# Side-chain swaps in a minibinder against MraZ

The target is the transcriptional regulator MraZ from Eubacteriales.

Target sequence: MSGELPYSIDQKGRMSFPQRFRDIIGERFMLTRGANHRLVAYSEEKWQSLVDKISAMHPGREKEMLTHMYVKGANPVETDKLGRILVPQALREYAGLIKDVYVVGAIDVAEIWDKSTYEDYTQSIDTEALYAAMAALE

Starting binder sequence: HHAGYPGETAAERRARYDRMLEIMEAQAAEMPPRIQQYIPKLRRALDEGRSPDALEPAMELLWLQFNRESRRLAEAQ

Computed backbone of the complex, before any changes:
Amino acid sequence: MSGELPYSIDQKGRMSFPQRFRDIIGERFMLTRGANHRLVAYSEEKWQSLVDKISAMHPGREKEMLTHMYVKGANPVETDKLGRILVPQALREYAGLIKDVYVVGAIDVAEIWDKSTYEDYTQSIDTEALYAAMAALE
Amino acid sequence: HHAGYPGETAAERRARYDRMLEIMEAQAAEMPPRIQQYIPKLRRALDEGRSPDALEPAMELLWLQFNRESRRLAEAQ
């Protein structure tokens, strides 16, 4: 999955989800919080693999944190006959989804962003930020 | 700190980065110089065995800018 696709979300939290991304992750998938106020969509298979990996971790703070942040906060979503999903209110509030959104491809997962948040994030990542990240690689 | 997606192994992250670079390389000639110049540098860093954590900031920044620029090009046609 690649690209940046514009959509709208309505006041009830319903939005279309791209067919070409659904062809990859399925018509039923898991939606959860991601970094920088984005949402991340996982296929059921990739989600189950994530849960299995966390479940196999040694008991401790890292396992507890990942379980709380990513497993307990996840919501199953299913596309309707029109190819739309209902984004749960808690996830809409986290990501600031009001009207204009982008769905962004990230190979095996998709991301949902508020348009303004995404544009501010990508605009704040200027030539100097990328230069600094490349320089850290030496 | 939280590089990659939750539960992603180092091998899975490297595979994802490789596929991201393949996509960007296939369209590099259509990208502006501010994006185009970094694609071969990140490819070299990945191929030289730099860790996924070291690569993550640059991979994320470049990927998001690449996707945004691809949409802008499609809209300008």

All structures and binding effects described here are computed, not measured.

## p.Arg16Tyr, p.Leu42Gln and p.Ala45Gly

The variant carrying p.Arg16Tyr, p.Leu42Gln and p.Ala45Gly is predicted to bind far worse than the starting design, which remains the template for subsequent swaps. In the template, Arg16 in helix 1 rests against target Ile107, while in helix 2 Leu42 meets target Met134 and Ala45 grazes target Leu137. The candidate has no reliable pose. Lost hydrophobic packing and a helix loosened by glycine are plausible causes, but cannot be separated.

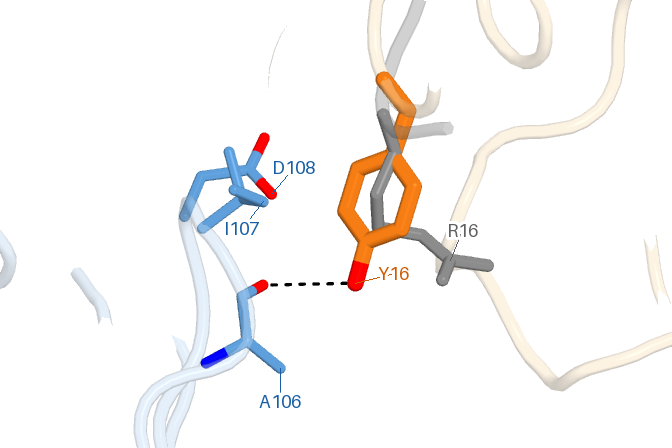
The p.Arg16Tyr swap beside target Ala106, Ile107 and Asp108, with the old side chain gray, the new one orange and target residues blue. Only one of the repeated predictions is pictured each time, with dashes for its possible hydrogen bonds; only those that persist from model to model count as bonds in the text.

## p.Glu12Tyr, p.Arg16Lys and p.Arg68Ile

Together, p.Glu12Tyr, p.Arg16Lys and p.Arg68Ile greatly hurt predicted binding and are discarded. The template's Glu12 forms a salt bridge with target Lys53, and its Arg68, in helix 3, lies against target Glu4 and hydrogen-bonds to target Thr122. Tyrosine lacks the charge and isoleucine the hydrogen-bond donors, while lysine shortens the side chain facing target Ile107. With no dependable pose, the responsible swap is unknown.

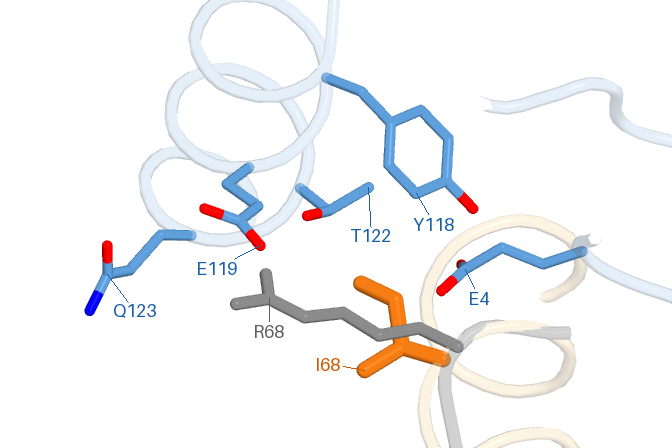
The p.Arg68Ile swap, laid onto the template's pose, near target Glu4 and Thr122.

## p.Thr9Val, p.Leu42Pro and p.Leu62Asp

With p.Thr9Val, p.Leu42Pro and p.Leu62Asp, modelled binding falls far short of the template's, and the candidate is dropped. No trustworthy pose emerges. The binder's Thr9 only brushes target Lys53, but its Leu42 and Leu62 cover target Met134 and Leu130, respectively. Proline may disrupt helix 2, and aspartate would put a charge against a nonpolar surface.

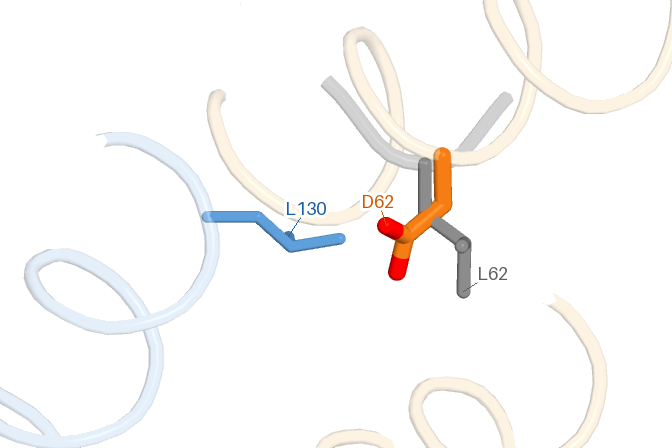
The p.Leu62Asp swap, laid onto the template's pose, beside target Leu130.

## p.Ile23Val

Where p.Ile23Val is made, predicted affinity is roughly preserved, and the template keeps isoleucine. Ile23, in helix 1, packs against target Ser2, whereas the shorter valine only skims target Ser2 and Ile107. Binder Arg68 also loses its packing with target Glu4. Neither loss appears costly.

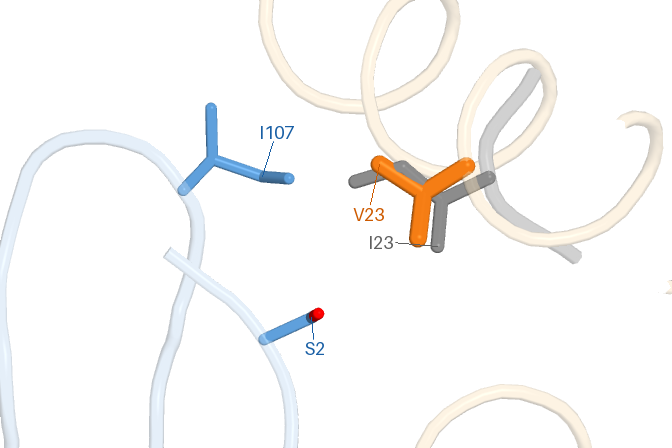
The p.Ile23Val swap near target Ser2 and Ile107.

## p.Gly4Pro, p.Ala45Leu and p.Gln65Leu

Computed affinity following p.Gly4Pro, p.Ala45Leu and p.Gln65Leu turns out higher, and this candidate becomes the template. Binder position 4, in the opening loop, makes no lasting target contact as either residue. Leu45 packs against target Leu137, which alanine hardly reaches, although binder Arg50 loses its packing there. In helix 3, Leu65 trades glutamine's hydrogen bond to the backbone of target Ile125 for contact with target Asp126 and Leu130. Better hydrophobic coverage may explain the gain, but no swap can be credited individually.

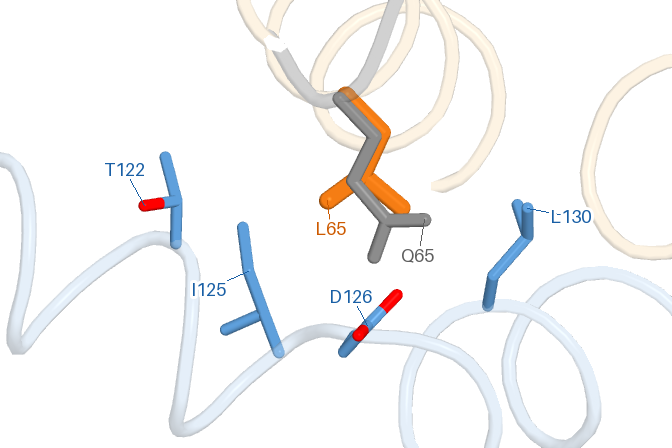
The p.Gln65Leu swap among target Thr122, Ile125, Asp126 and Leu130.

## p.Ala54Met

The p.Ala54Met variant probably binds about as well as the template, by prediction, and is not retained. At this helix 3 position, both alanine and methionine merely graze target Leu137, so the extra length finds no real packing.

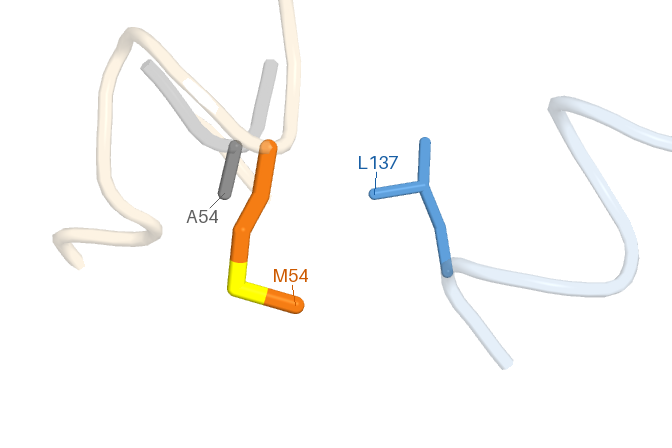
The p.Ala54Met swap near target Leu137.

## p.Leu65Ala

The p.Leu65Ala change is essentially neutral for predicted binding, and leucine stays. Alanine gives up the contacts with target Asp126 and Leu130, and binder Arg68 no longer packs against target Thr122. This tolerance suggests that the earlier gain owes less to Leu65 packing than to Leu45, Pro4 or the removal of glutamine.

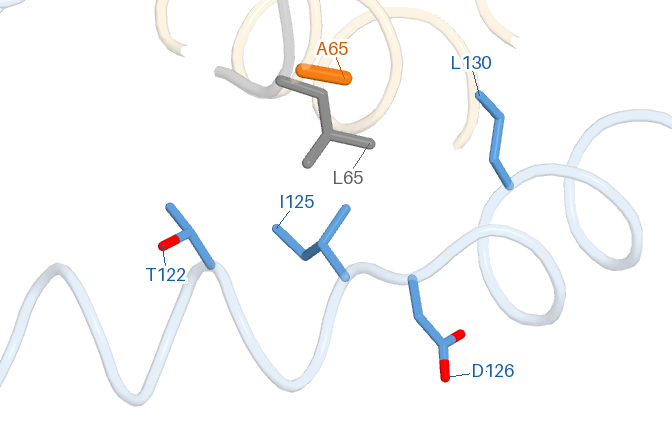
The p.Leu65Ala swap among target Thr122, Ile125, Asp126 and Leu130.

## p.Leu64Ile

The p.Leu64Ile variant outperforms the template in modelled binding and replaces it. Leu64, in helix 3, packs against target Tyr121 and makes a backbone hydrogen bond with target Tyr118, whereas isoleucine settles against target Thr122 and Ile125. Branching nearer the backbone may fit this surface better. The gain comes despite the loss of binder Glu60's salt bridge to target Arg38, binder Arg68's packing against target Thr122 and binder Arg71's hydrogen bond to target Tyr102.

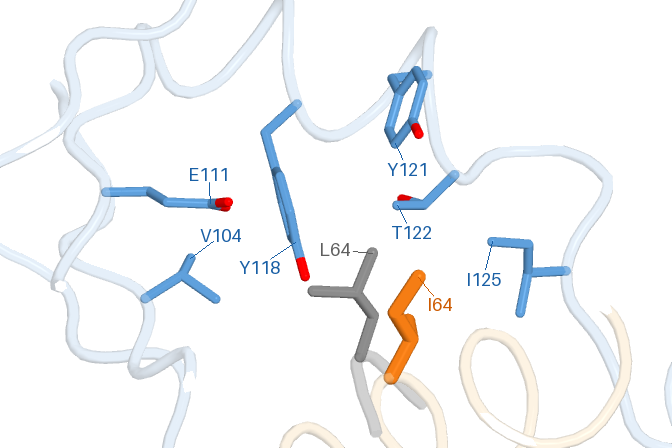
The p.Leu64Ile swap near target Tyr118, Tyr121, Thr122 and Ile125.

## p.Leu61Ile

Where p.Leu61Ile is made, computed affinity climbs, and the swap enters the template. Both isomers pack from helix 3 against target Ile125, Ala129 and Leu130, so the contacts do not explain the difference. A subtly better fit to this hydrophobic patch is possible.

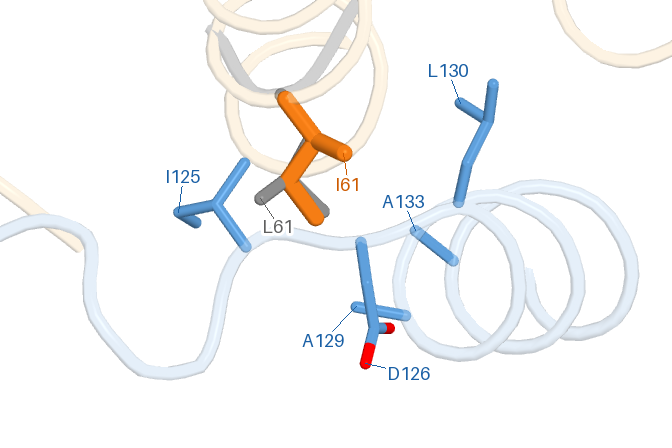
The p.Leu61Ile swap near target Ile125, Ala129 and Leu130.

## p.Tyr5Phe, p.Gln37Lys and p.Ile61Leu

Predicted affinity following p.Tyr5Phe, p.Gln37Lys and p.Ile61Leu is lower, and the template stands. In the opening loop, Tyr5 packs against target Val40, Ala106 and Val109 and hydrogen-bonds to target Glu111. Phenylalanine, lacking the hydroxyl, loses that bond and lies against target Lys46 and Val109. Binder Pro6 gains contact with target Leu66, while binder Glu60 loses its hydrogen bond to target Tyr121.

Binder position 37 has no steady target contact either way, and Leu61 keeps isoleucine's partners. Because that reversion undoes a predicted gain, the decline cannot be assigned to the missing hydroxyl.

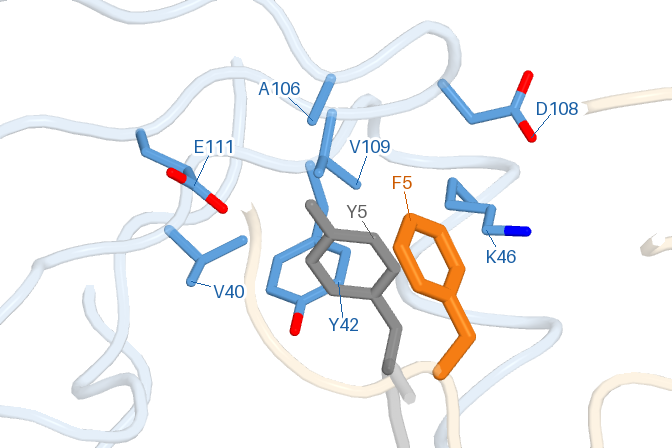
The p.Tyr5Phe swap near target Val40, Lys46, Ala106, Val109 and Glu111.

## p.Ala54Glu

The p.Ala54Glu variant is expected to bind about as well as the template and is set aside. Like alanine and methionine, glutamate only brushes target Leu137. This position seems peripheral enough to tolerate either bulk or charge.

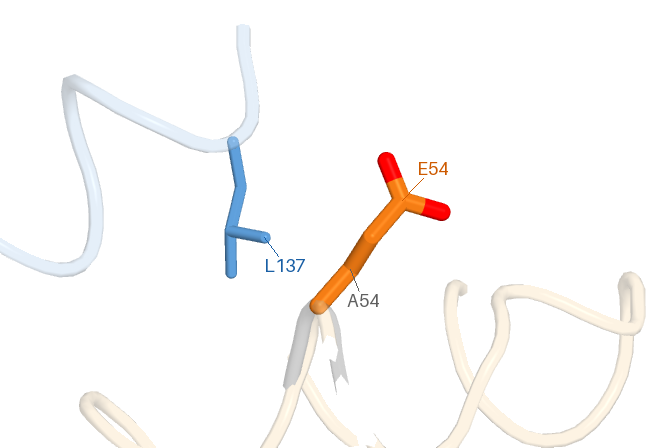
The p.Ala54Glu swap near target Leu137.

## p.Gly7Leu

The p.Gly7Leu change makes little difference to predicted binding, so glycine remains. Leucine preserves the loop's backbone hydrogen bond to target Lys53 and adds packing against target Lys53, Ile54, Met57 and Leu66. Binder Tyr5, however, loses contact with target Ala106. A small loop rearrangement may offset the added packing.

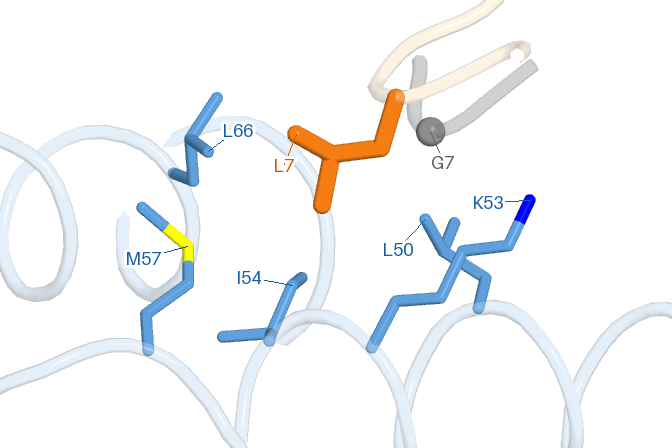
The p.Gly7Leu swap near target Lys53, Ile54, Met57 and Leu66.

## p.Leu42Thr, p.Ile64Leu and p.Leu65Phe

The candidate combining p.Leu42Thr, p.Ile64Leu and p.Leu65Phe greatly underperforms the template in modelled binding and is rejected. Thr42 scarcely reaches target Met134, where leucine packs. Leu64 adds target Tyr118 to isoleucine's contacts but reverses a favorable swap. Phe65 retains target Asp126, Thr127 and Leu130 while losing target Ile125.

Binder Glu60 regains its salt bridge to target Arg38, but binder Lys41, Leu55 and Ala58 lose their packing with target Met134, Leu137 and Ala133, respectively. This suggests a looser hold on the target's last helix. Every replacement of Leu42 accompanies a large predicted decline, although none is tested alone.

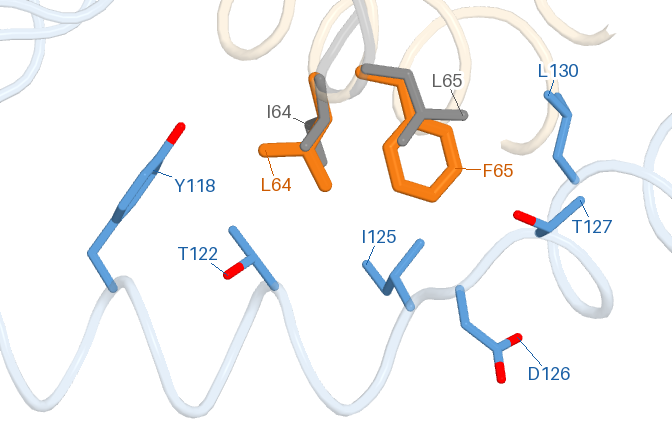
The p.Leu65Phe and p.Ile64Leu swaps near target Tyr118, Thr122, Ile125, Asp126, Thr127 and Leu130.

## p.His2Gln

With p.His2Gln, computed affinity holds about steady, and the template is unchanged. Neither residue makes persistent target contact from the binder's N-terminal loop. Binder Tyr5 loses its packing against target Ala106, at no evident cost.

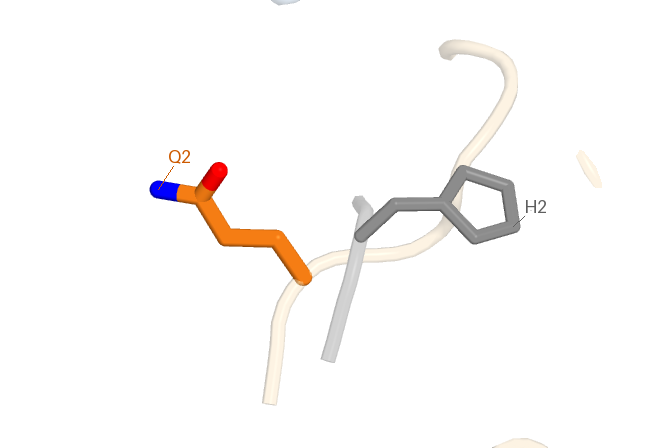
The p.His2Gln swap, with the old binder laid onto the new pose and no target residue close enough to draw.

## p.Arg16Asp, p.Leu55Met and p.Arg71Tyr

Predicted affinity after p.Arg16Asp, p.Leu55Met and p.Arg71Tyr is far lower, and none is adopted. Asp16 still meets target Ile107, but with the opposite charge, and Met55 only grazes target Leu137, where leucine packs. In helix 3, Arg71 forms a salt bridge with target Glu4 and lies against target Tyr102; tyrosine loses both interactions and rests on target Glu4, Leu5 and Pro6.

Binder Pro6 gains target Leu66, but binder Tyr5 loses its packing with target Val40, Ala106 and Val109. Lost charge pairing and a shifted loop may both contribute.

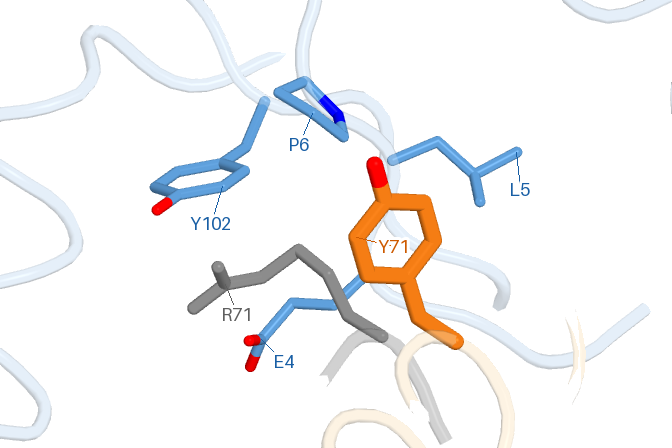
The p.Arg71Tyr swap near target Glu4, Leu5, Pro6 and Tyr102.

## p.Arg34Tyr

The p.Arg34Tyr variant is predicted to bind about as well as the template, which keeps arginine. Both side chains reach from helix 2 to target Thr127, suggesting that this contact needs no positive charge. Binder Arg68 loses its hydrogen bond to target Thr122 without apparent penalty.

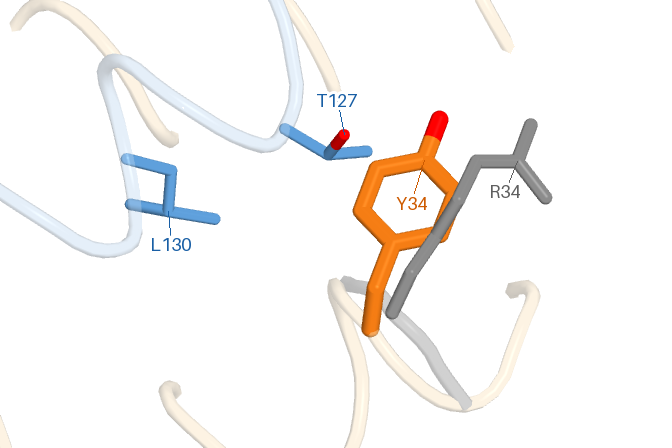
The p.Arg34Tyr swap near target Thr127 and Leu130.

## p.Tyr38Arg

The p.Tyr38Arg change hurts modelled binding and is not kept. Tyr38, in helix 2, covers target Leu130 and Met134. Arginine retains both and adds target Tyr131, but a flexible, charged side chain probably suits this nonpolar surface less than an aromatic ring. Binder Tyr5 also loses its packing with target Val40, and binder Glu60 its hydrogen bond to target Tyr121.

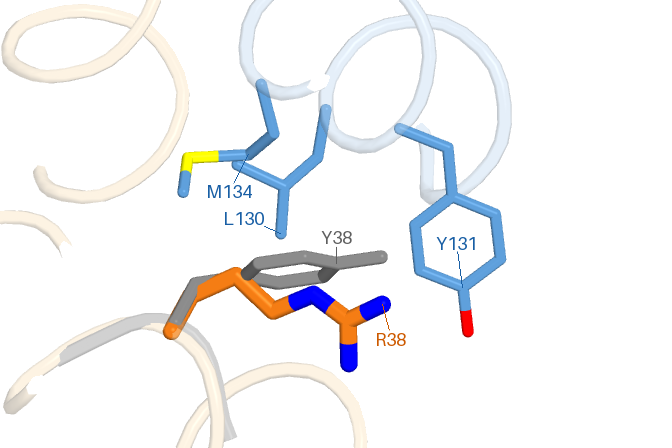
The p.Tyr38Arg swap beside target Leu130, Tyr131 and Met134.

## The resulting design

The best design carries p.Gly4Pro, p.Ala45Leu, p.Leu61Ile, p.Leu64Ile and p.Gln65Leu. It is predicted to bind far better than the starting design, with a confidently modelled interface.

Final binder sequence: HHAPYPGETAAERRARYDRMLEIMEAQAAEMPPRIQQYIPKLRRLLDEGRSPDALEPAMEILWILFNRESRRLAEAQ

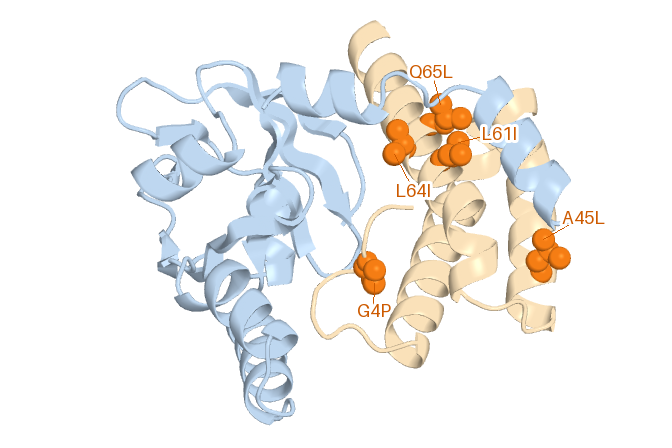
The whole final complex, with the target pale blue, the binder pale orange and side chains that differ from the start as orange spheres.

## What the predictions favor against MraZ

The predictions favor well-fitted hydrophobic side chains along the target's C-terminal stretch, from Thr122 to Leu137. The clearest preferences, each from a single swap, are isoleucine over leucine at binder positions 61 and 64, and tyrosine over arginine at 38. Leucines at binder positions 42, 45, 55 and 62 cover target Leu130, Met134 and Leu137, although their support comes only from combined swaps.

Similarly indirect evidence favors keeping binder Tyr5 bonded to target Glu111, binder Glu12 paired with target Lys53, binder Arg16 against target Ile107, and binder Arg68 and Arg71 beside target Glu4. Binder Trp63 and Asn67 hydrogen-bond to the backbone of target Gly105 and Gly3, respectively, but remain untested.

Binder positions 2, 7, 23, 34, 54 and 65 tolerate the single swaps tried, and extra contacts alone do not assure a predicted gain. On this evidence, a design should avoid charged or polar residues over the hydrophobic patch, proline or glycine at the helix 2 contact positions, and removal of the charges facing target Glu4 and Lys53.